Student: Which surface of the target does this nanobody cover? The target is a DUF1508 domain-containing protein from Sinobacterium: MDNSISETITDNGKTLTIKVTENDQGWWLEIVSSNDNITNYEDAFESEQAALEEARAAVAECGVDSFFW

The starting nanobody is: QVQLQESGGGLVQPGGSLRLSCIASGRLDSDYTMGWFRQVPGKERTFVSGIGLSYGRTYYVNSVKGRFTISRDRAKNTVYLQMNSLKPEDTAVYYCAAIDRRIGDEYWGQGTQVTVSS

This is the structural model for those sequences.
Amino acid sequence: MDNSISETITDNGKTLTIKVTENDQGWWLEIVSSNDNITNYEDAFESEQAALEEARAAVAECGVDSFFW
Amino acid sequence: QVQLQESGGGLVQPGGSLRLSCIASGRLDSDYTMGWFRQVPGKERTFVSGIGLSYGRTYYVNSVKGRFTISRDRAKNTVYLQMNSLKPEDTAVYYCAAIDRRIGDEYWGQGTQVTVSS
Repeated sequence: MDNSISETITDNGKTLTIKVTENDQGWWLEIVSSNDNITNYEDAFESEQAALEEARAAVAECGVDSFFW
Repeated sequence: QVQLQESGGGLVQPGGSLRLSCIASGRLDSDYTMGWFRQVPGKERTFVSGIGLSYGRTYYVNSVKGRFTISRDRAKNTVYLQMNSLKPEDTAVYYCAAIDRRIGDEYWGQGTQVTVSS
């Protein structure tokens, strides 16, 4: 049974689902956009909080639109 | 000025594999995303996959996730798209792109045909 969490961020009708999942190699971050685009990170994070903080920082810096291709 | 050159397209049977390459000539700073879009005649060009040149982020449309893998060779200024488990609906012209969405810069290759047919 894996440990996972998700949260959403919505801006101007565009929604991101931030998923953080733990496995043997650490905490993995995936961002799913409401147009079904998927964003993955190449490296695992040391904690759930670190992954969530990166997701929030990326959205703040780049904007929700940057995850819609 | 940047020029993009695709290669690796071809004809393959369903379930087969192809590897696309895109070499960038010229300077791309780390703020670009390189990747592929595809176009079927009569339809708009649609996103397939991309990789951020500084961020360690990879992007996919859901329909190719798990079947296609994007990667890069920094030393060769090259991005690869490994396409496995190909389906007839993957048939399209694949265009390499380099995009900086902050400033609206876009560079496009000329396209390579991928055909998946029995």

Tutor: It covers the edge of a sheet, from Asp36 to Glu42, and the neighbouring helices out to the terminal Trp69. Numbering is sequential along each chain, not an antibody scheme. All structures and binding outcomes here are computed, and none is measured.

Student: The first step is Thr33→Trp in the binder's CDR1, where threonine rests against the target's Trp69. What happens?

Tutor: It is predicted to bind far worse, and no reliable pose emerges. There is probably no room for a second bulky ring beside Trp69.

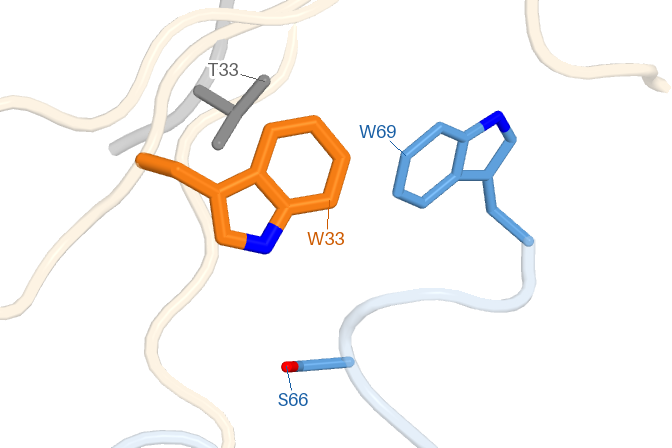
Thr33→Trp near the target's Ser66 and Trp69, with the old side chain gray, the new one orange and target residues blue. These views use one predicted model apiece and draw its polar contacts as dashes; some don't hold up in repeat predictions, and the text doesn't count them.

Student: What about Tyr55→His in CDR2? The tyrosine has no consistent contact.

Tutor: It scores level with the baseline, still the starting design. Histidine finds no lasting partner either, and the binder's Gly56 loses its backbone hydrogen bond to the target's Glu42 at no evident cost.

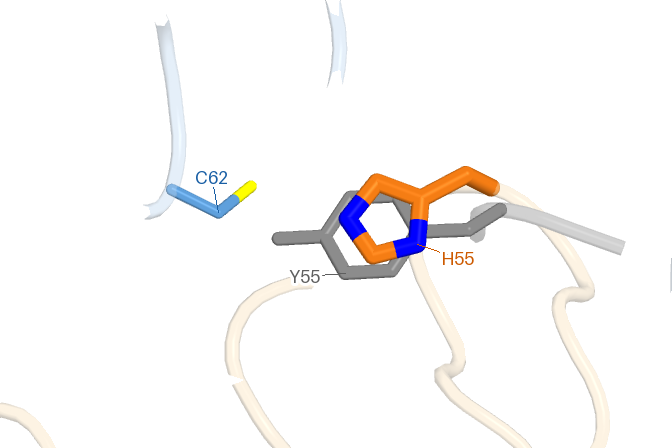
Tyr55→His near the target's Cys62.

Student: And Arg101→Tyr in CDR3? The arginine hydrogen-bonds to the target's backbone at Asp65 and Phe68, and lies against Ser66 and Trp69.

Tutor: It underperforms severely in silico, with no dependable pose. Tyrosine presumably cannot replace arginine's flexible reach and spread of hydrogen-bond donors.

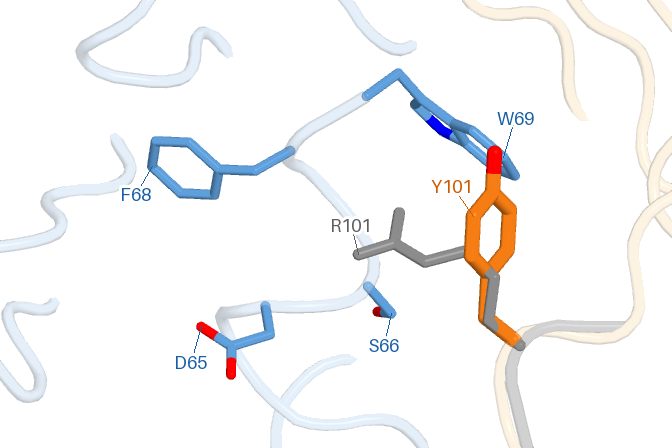
Arg101→Tyr laid onto the earlier pose, with the target's Asp65, Ser66, Phe68 and Trp69.

Student: Next come Arg57→Met in CDR2 and Ile99→Val in CDR3. The arginine touches the target's Thr39, hydrogen-bonds to Tyr41 and forms a salt bridge with Glu54; the isoleucine touches Trp69.

Tutor: The pair makes a poorer predicted binder. Valine still reaches Trp69, while methionine keeps only the packing against Thr39 and Tyr41. Losing polar contacts with nothing in return may hurt, but either edit could be responsible.

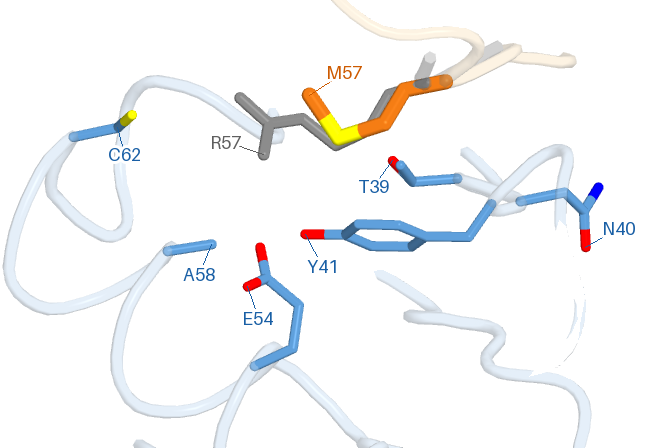
Arg57→Met with the target's Thr39, Tyr41 and Glu54.

Student: How does Tyr59→Asp fare? That CDR2 ring lies against the target's Thr39 and Trp69.

Tutor: It scores below the baseline. Aspartate hydrogen-bonds to Thr39 but leaves Trp69, and the binder's Arg57 loses its polar contacts. A small charged group seems a poor replacement for the ring.

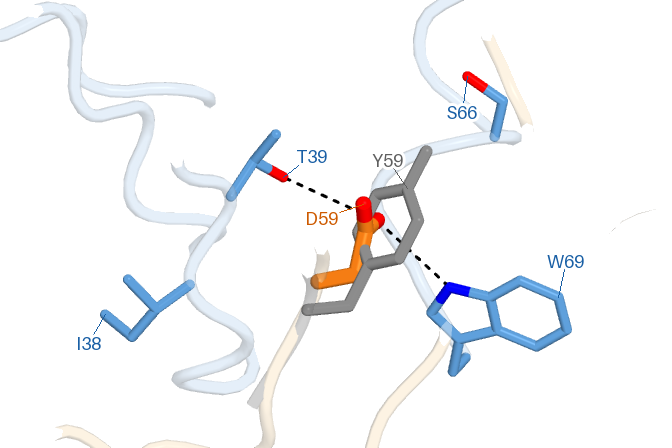
Tyr59→Asp with the target's Thr39 and Trp69.

Student: Suppose we combine Thr33→Ser, beside the target's Trp69, with Gly56→Ala, whose backbone bonds to the target's Glu42.

Tutor: Predicted binding is essentially unchanged. Serine still touches Trp69, while alanine only grazes Asn40, Tyr41 and Glu42, without the backbone bond. Small residues appear tolerable here, and neither edit is kept.

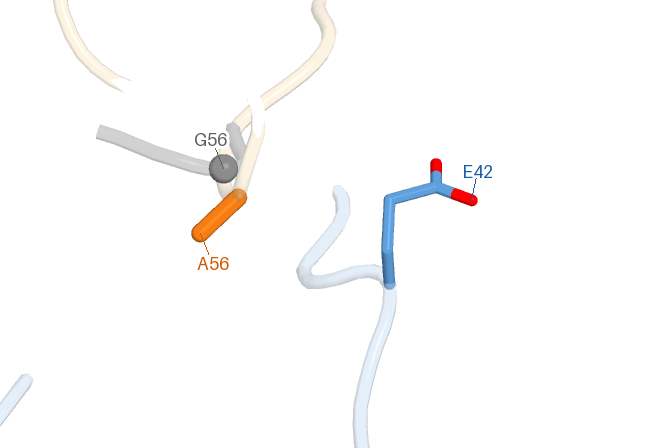
Gly56→Ala beside the target's Glu42.

Student: Now Thr33→Val with Arg57→Tyr. Threonine touches the target's Trp69, and arginine its Thr39, Tyr41 and Glu54.

Tutor: This design is predicted to bind better and becomes the baseline. Valine stays against Trp69. Tyrosine spans Thr39, Tyr41, Glu54 and Ala58, hydrogen-bonding to Glu54. Extra nonpolar packing may help at either position; the credit cannot be divided.

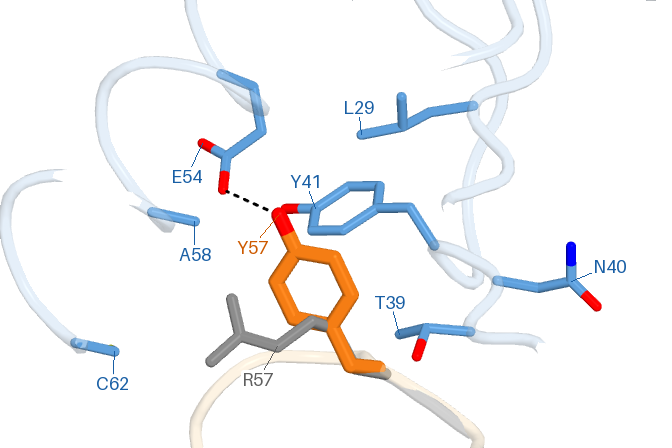
Arg57→Tyr with the target's Thr39, Tyr41, Glu54 and Ala58.

Student: What does Tyr55→Arg do? The tyrosine now just brushes the target's Glu61.

Tutor: It outperforms the baseline in silico and is carried forward. Arginine forms salt bridges with the target's Glu54 and Glu61 and rests on Ala58, while the binder's Tyr57 and Tyr59 gain contact with the target's Phe67. A long, positive side chain likely suits this acidic helix face.

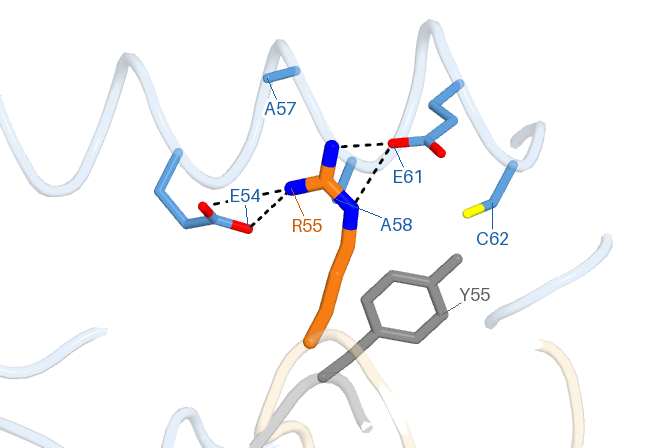
Tyr55→Arg with the target's Glu54, Ala58 and Glu61.

Student: And Ser54→Lys next door, where the serine has no regular partner?

Tutor: It scores about the same and is not kept. Lysine forms a salt bridge with the target's Glu61, but that may add little when the binder's Arg55 already engages it.

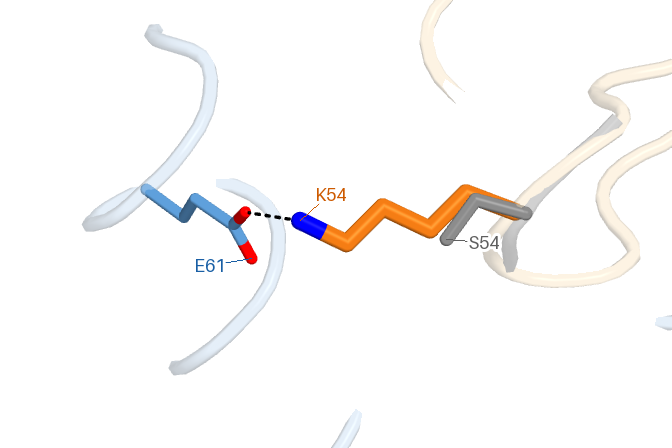
Ser54→Lys with the target's Glu61.

Student: Then Thr58→Leu in CDR2. Both the threonine's backbone and its side chain hydrogen-bond to the backbone of the target's Asn40.

Tutor: That is a better predicted binder, and the new baseline. Leucine keeps the backbone pairing and lies across Asn40 and Glu42. The binder's Arg55 gains a backbone hydrogen bond to the target's Tyr41, and framework Arg72 a salt bridge to Glu42. Covering the strand probably helps seat the loop.

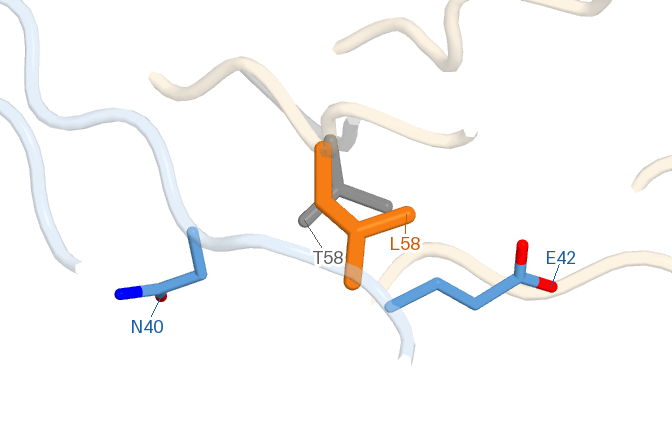
Thr58→Leu with the target's Asn40 and Glu42.

Student: What of Tyr57→Lys with Leu58→Val? The tyrosine now contacts the target's Leu29, Thr39, Tyr41, Glu54, Ala58 and Phe67, and the leucine its Asn40 and Glu42.

Tutor: Together they score far below the baseline. Valine preserves leucine's contacts, but lysine retains only Thr39 and Tyr41, and the binder's Arg55 loses its backbone bond and packing. A charge in this largely nonpolar groove is the likelier cause, though it is not isolated.

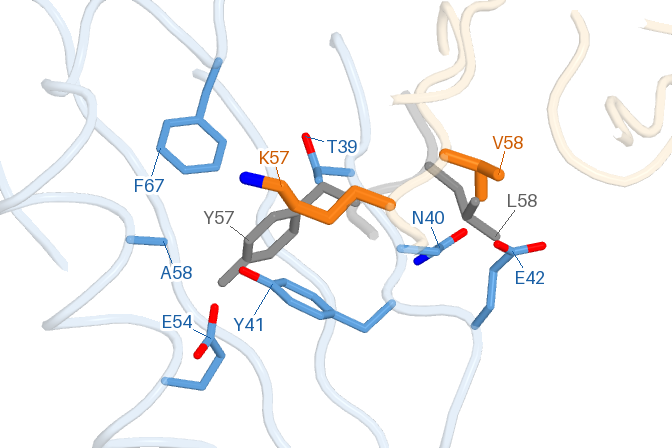
Tyr57→Lys and Leu58→Val with the target's Thr39, Asn40, Tyr41, Glu42 and Phe67.

Student: How about Leu58→Lys alone, at that spot over the target's Asn40 and Glu42?

Tutor: It is predicted to bind much worse. The pose shifts, and lysine touches Glu42 without a salt bridge. Backbone bonds from the binder's positions 55, 56 and 58 disappear, suggesting that lysine unsettles the strand pairing despite the nearby acid.

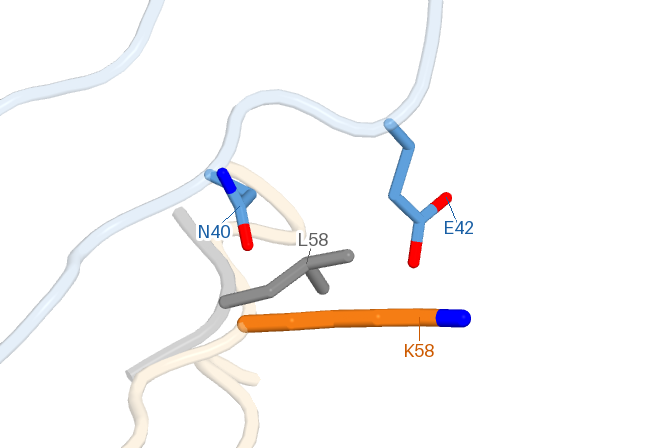
Leu58→Lys with the target's Asn40 and Glu42.

Student: And Tyr57→Met, replacing the ring between the target's sheet and helices?

Tutor: It performs comparably in silico, so tyrosine stays. Methionine touches the target's Thr39, Tyr41 and Phe67, but not Leu29, Glu54 or Ala58. With the binder's Arg55 engaging Glu54, nonpolar filling may suffice here.

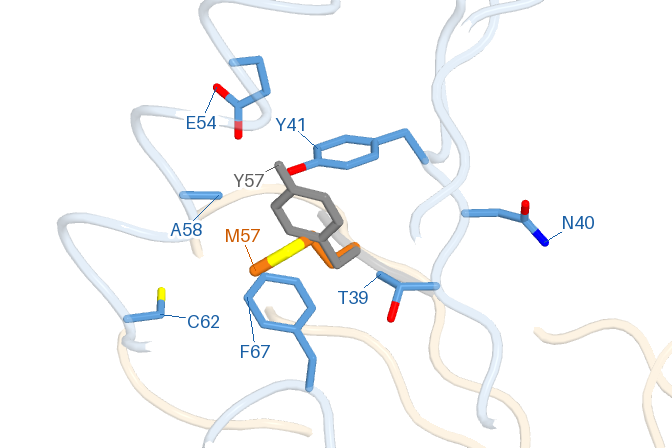
Tyr57→Met with the target's Thr39, Tyr41, Glu54 and Phe67.

Student: What if Tyr57→Met, in the same groove, comes with Gly52→Asp, at a CDR2 position with no stable contact?

Tutor: The pair is neither a better nor a poorer predicted binder, and is not kept. Methionine makes the same contacts as before, and aspartate finds no steady partner, which probably explains why it matters so little.

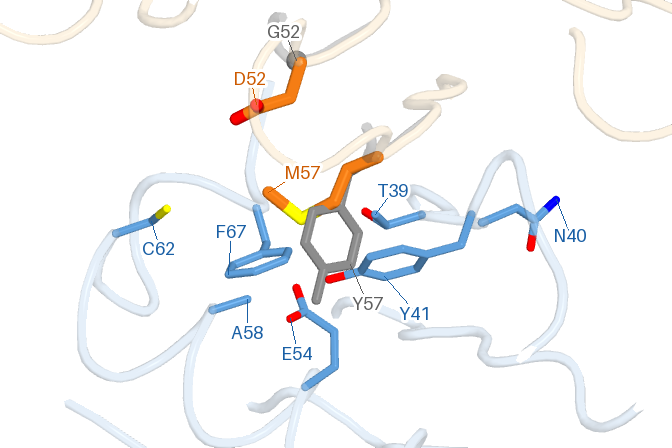
Tyr57→Met and Gly52→Asp, with the target's Thr39, Tyr41 and Phe67.

Student: Consider Arg55→Tyr with Tyr59→His. The arginine bridges the target's Glu54 and Glu61; the tyrosine touches its Thr39, Phe67 and Trp69.

Tutor: That combination underperforms in silico. The new tyrosine hydrogen-bonds to Glu61 and touches Cys62, but the salt bridges are gone. Histidine hydrogen-bonds to Thr39 and keeps Trp69, losing Phe67. Both may contribute, and the result agrees with arginine's earlier advantage.

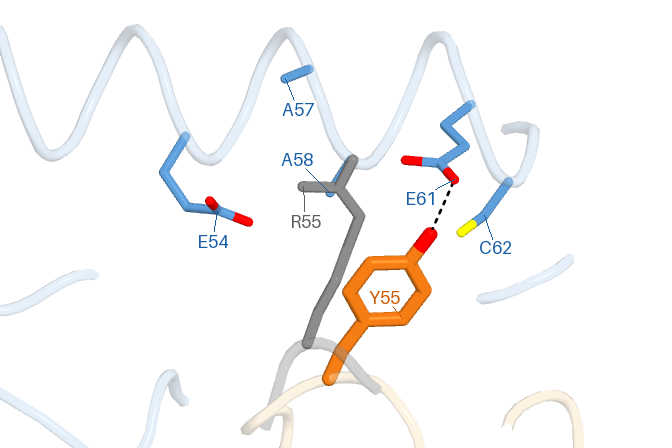
Arg55→Tyr with the target's Glu54, Glu61 and Cys62.

Student: What about Leu58→Pro, where the leucine's backbone pairs with the target's Asn40?

Tutor: It scores far below the baseline, and no trustworthy pose is found. Proline has no backbone NH and distorts strands, so it likely breaks that pairing.

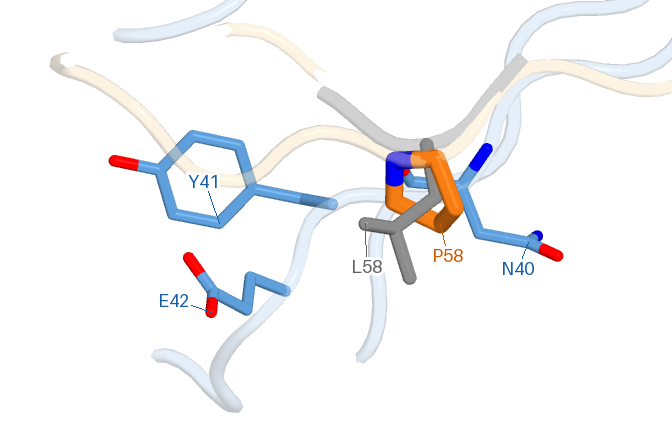
Leu58→Pro laid onto the earlier pose, with the target's Asn40, Tyr41 and Glu42.

Student: And Gly56→Trp? Glycine meets the target's Glu42 through its backbone.

Tutor: It is predicted to bind worse. Tryptophan keeps the bond and leans on Glu42, but the binder's Arg55 loses its bond to the target's Tyr41, and Leu58 its packing against Asn40. Bulk here may displace the neighbours.

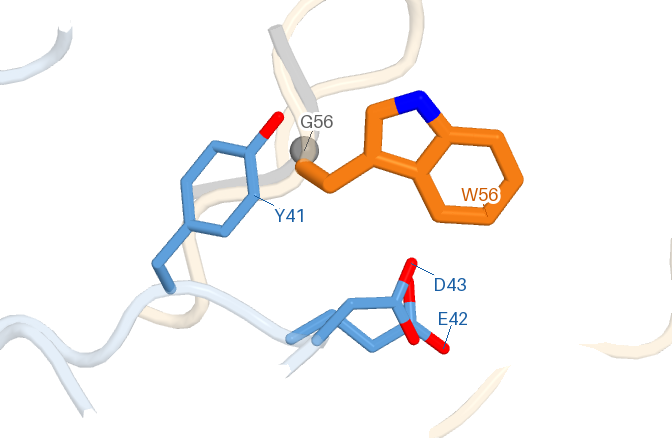
Gly56→Trp with the target's Tyr41, Glu42 and Asp43.

Student: How do Arg55→Lys and Gly56→Ile fare together? Besides its salt bridges, arginine touches the target's Tyr41, Ala57 and Ala58, while glycine bonds to Glu42.

Tutor: They give a poorer predicted binder. Lysine keeps only the salt bridges. Isoleucine keeps the backbone bond and rests on Glu42, but the binder's Tyr57 loses the target's Leu29 and Phe67. Either reduced packing at 55 or crowding at 56 could explain it.

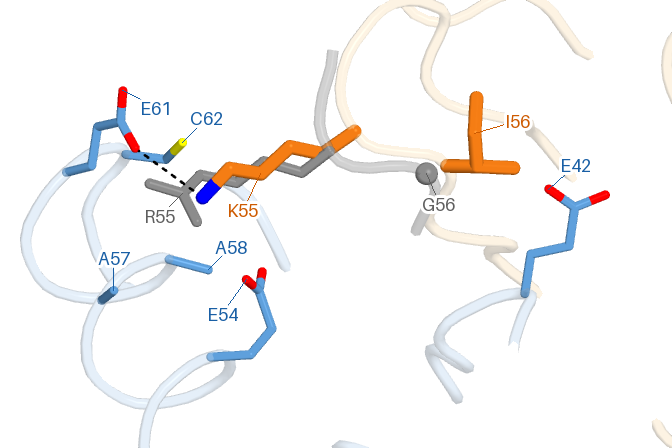
Arg55→Lys and Gly56→Ile with the target's Glu42, Glu54, Ala58 and Glu61.

Student: And Tyr59→Lys, replacing the ring against the target's Thr39, Phe67 and Trp69?

Tutor: It underperforms by a wide margin in silico. Lysine keeps Thr39 and Trp69 and hydrogen-bonds to the target's Ser66 backbone, but loses Phe67, and the binder's Val33 parts from Trp69. Since aspartate also scored lower, this patch appears to prefer a large aromatic to either charge.

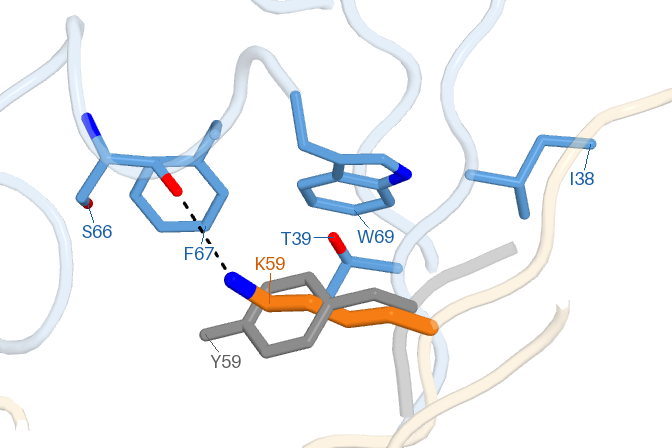
Tyr59→Lys with the target's Thr39, Ser66, Phe67 and Trp69.

Student: Which design comes out best overall?

Tutor: The one carrying Thr33→Val, Tyr55→Arg, Arg57→Tyr and Thr58→Leu. It is predicted to bind far better than the start, with a confidently modelled interface. Its sequence is: QVQLQESGGGLVQPGGSLRLSCIASGRLDSDYVMGWFRQVPGKERTFVSGIGLSRGYLYYVNSVKGRFTISRDRAKNTVYLQMNSLKPEDTAVYYCAAIDRRIGDEYWGQGTQVTVSS

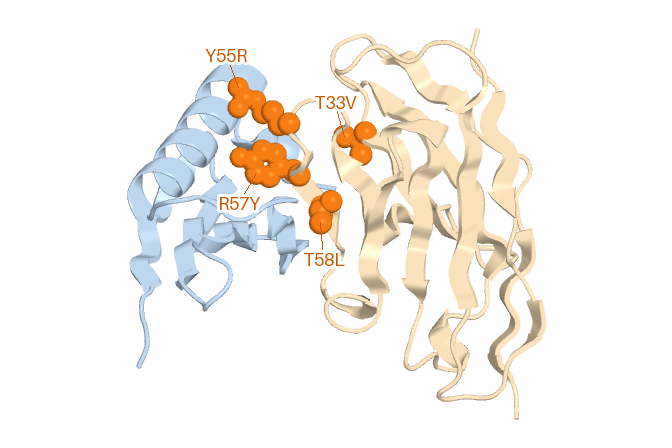
The final complex, with the target pale blue, the binder pale orange and the changed side chains as orange spheres.

Student: So what does this target want from a binder?

Tutor: The predictions favor backbone pairing with the target's Ile38, Asn40 and Glu42, through binder positions 60, 58 and 56, with leucine at 58 and a small residue at 56. They favor arginine at 55 facing the target's Glu54 and Glu61, and tyrosine or methionine at 57 against its Thr39, Tyr41 and Phe67. Around the target's Trp69, they favor a compact residue at 33, tyrosine at 59, the framework's Phe37 and Phe47, and Arg101 reaching the target's backbone.

They disfavor bulk at binder positions 33 and 56, lysine or proline at 58, charge at 59, tyrosine at 101 and probably lysine at 57. Although the target is acidic, added positive charge is favored only at 55, where it gains both salt bridges and packing.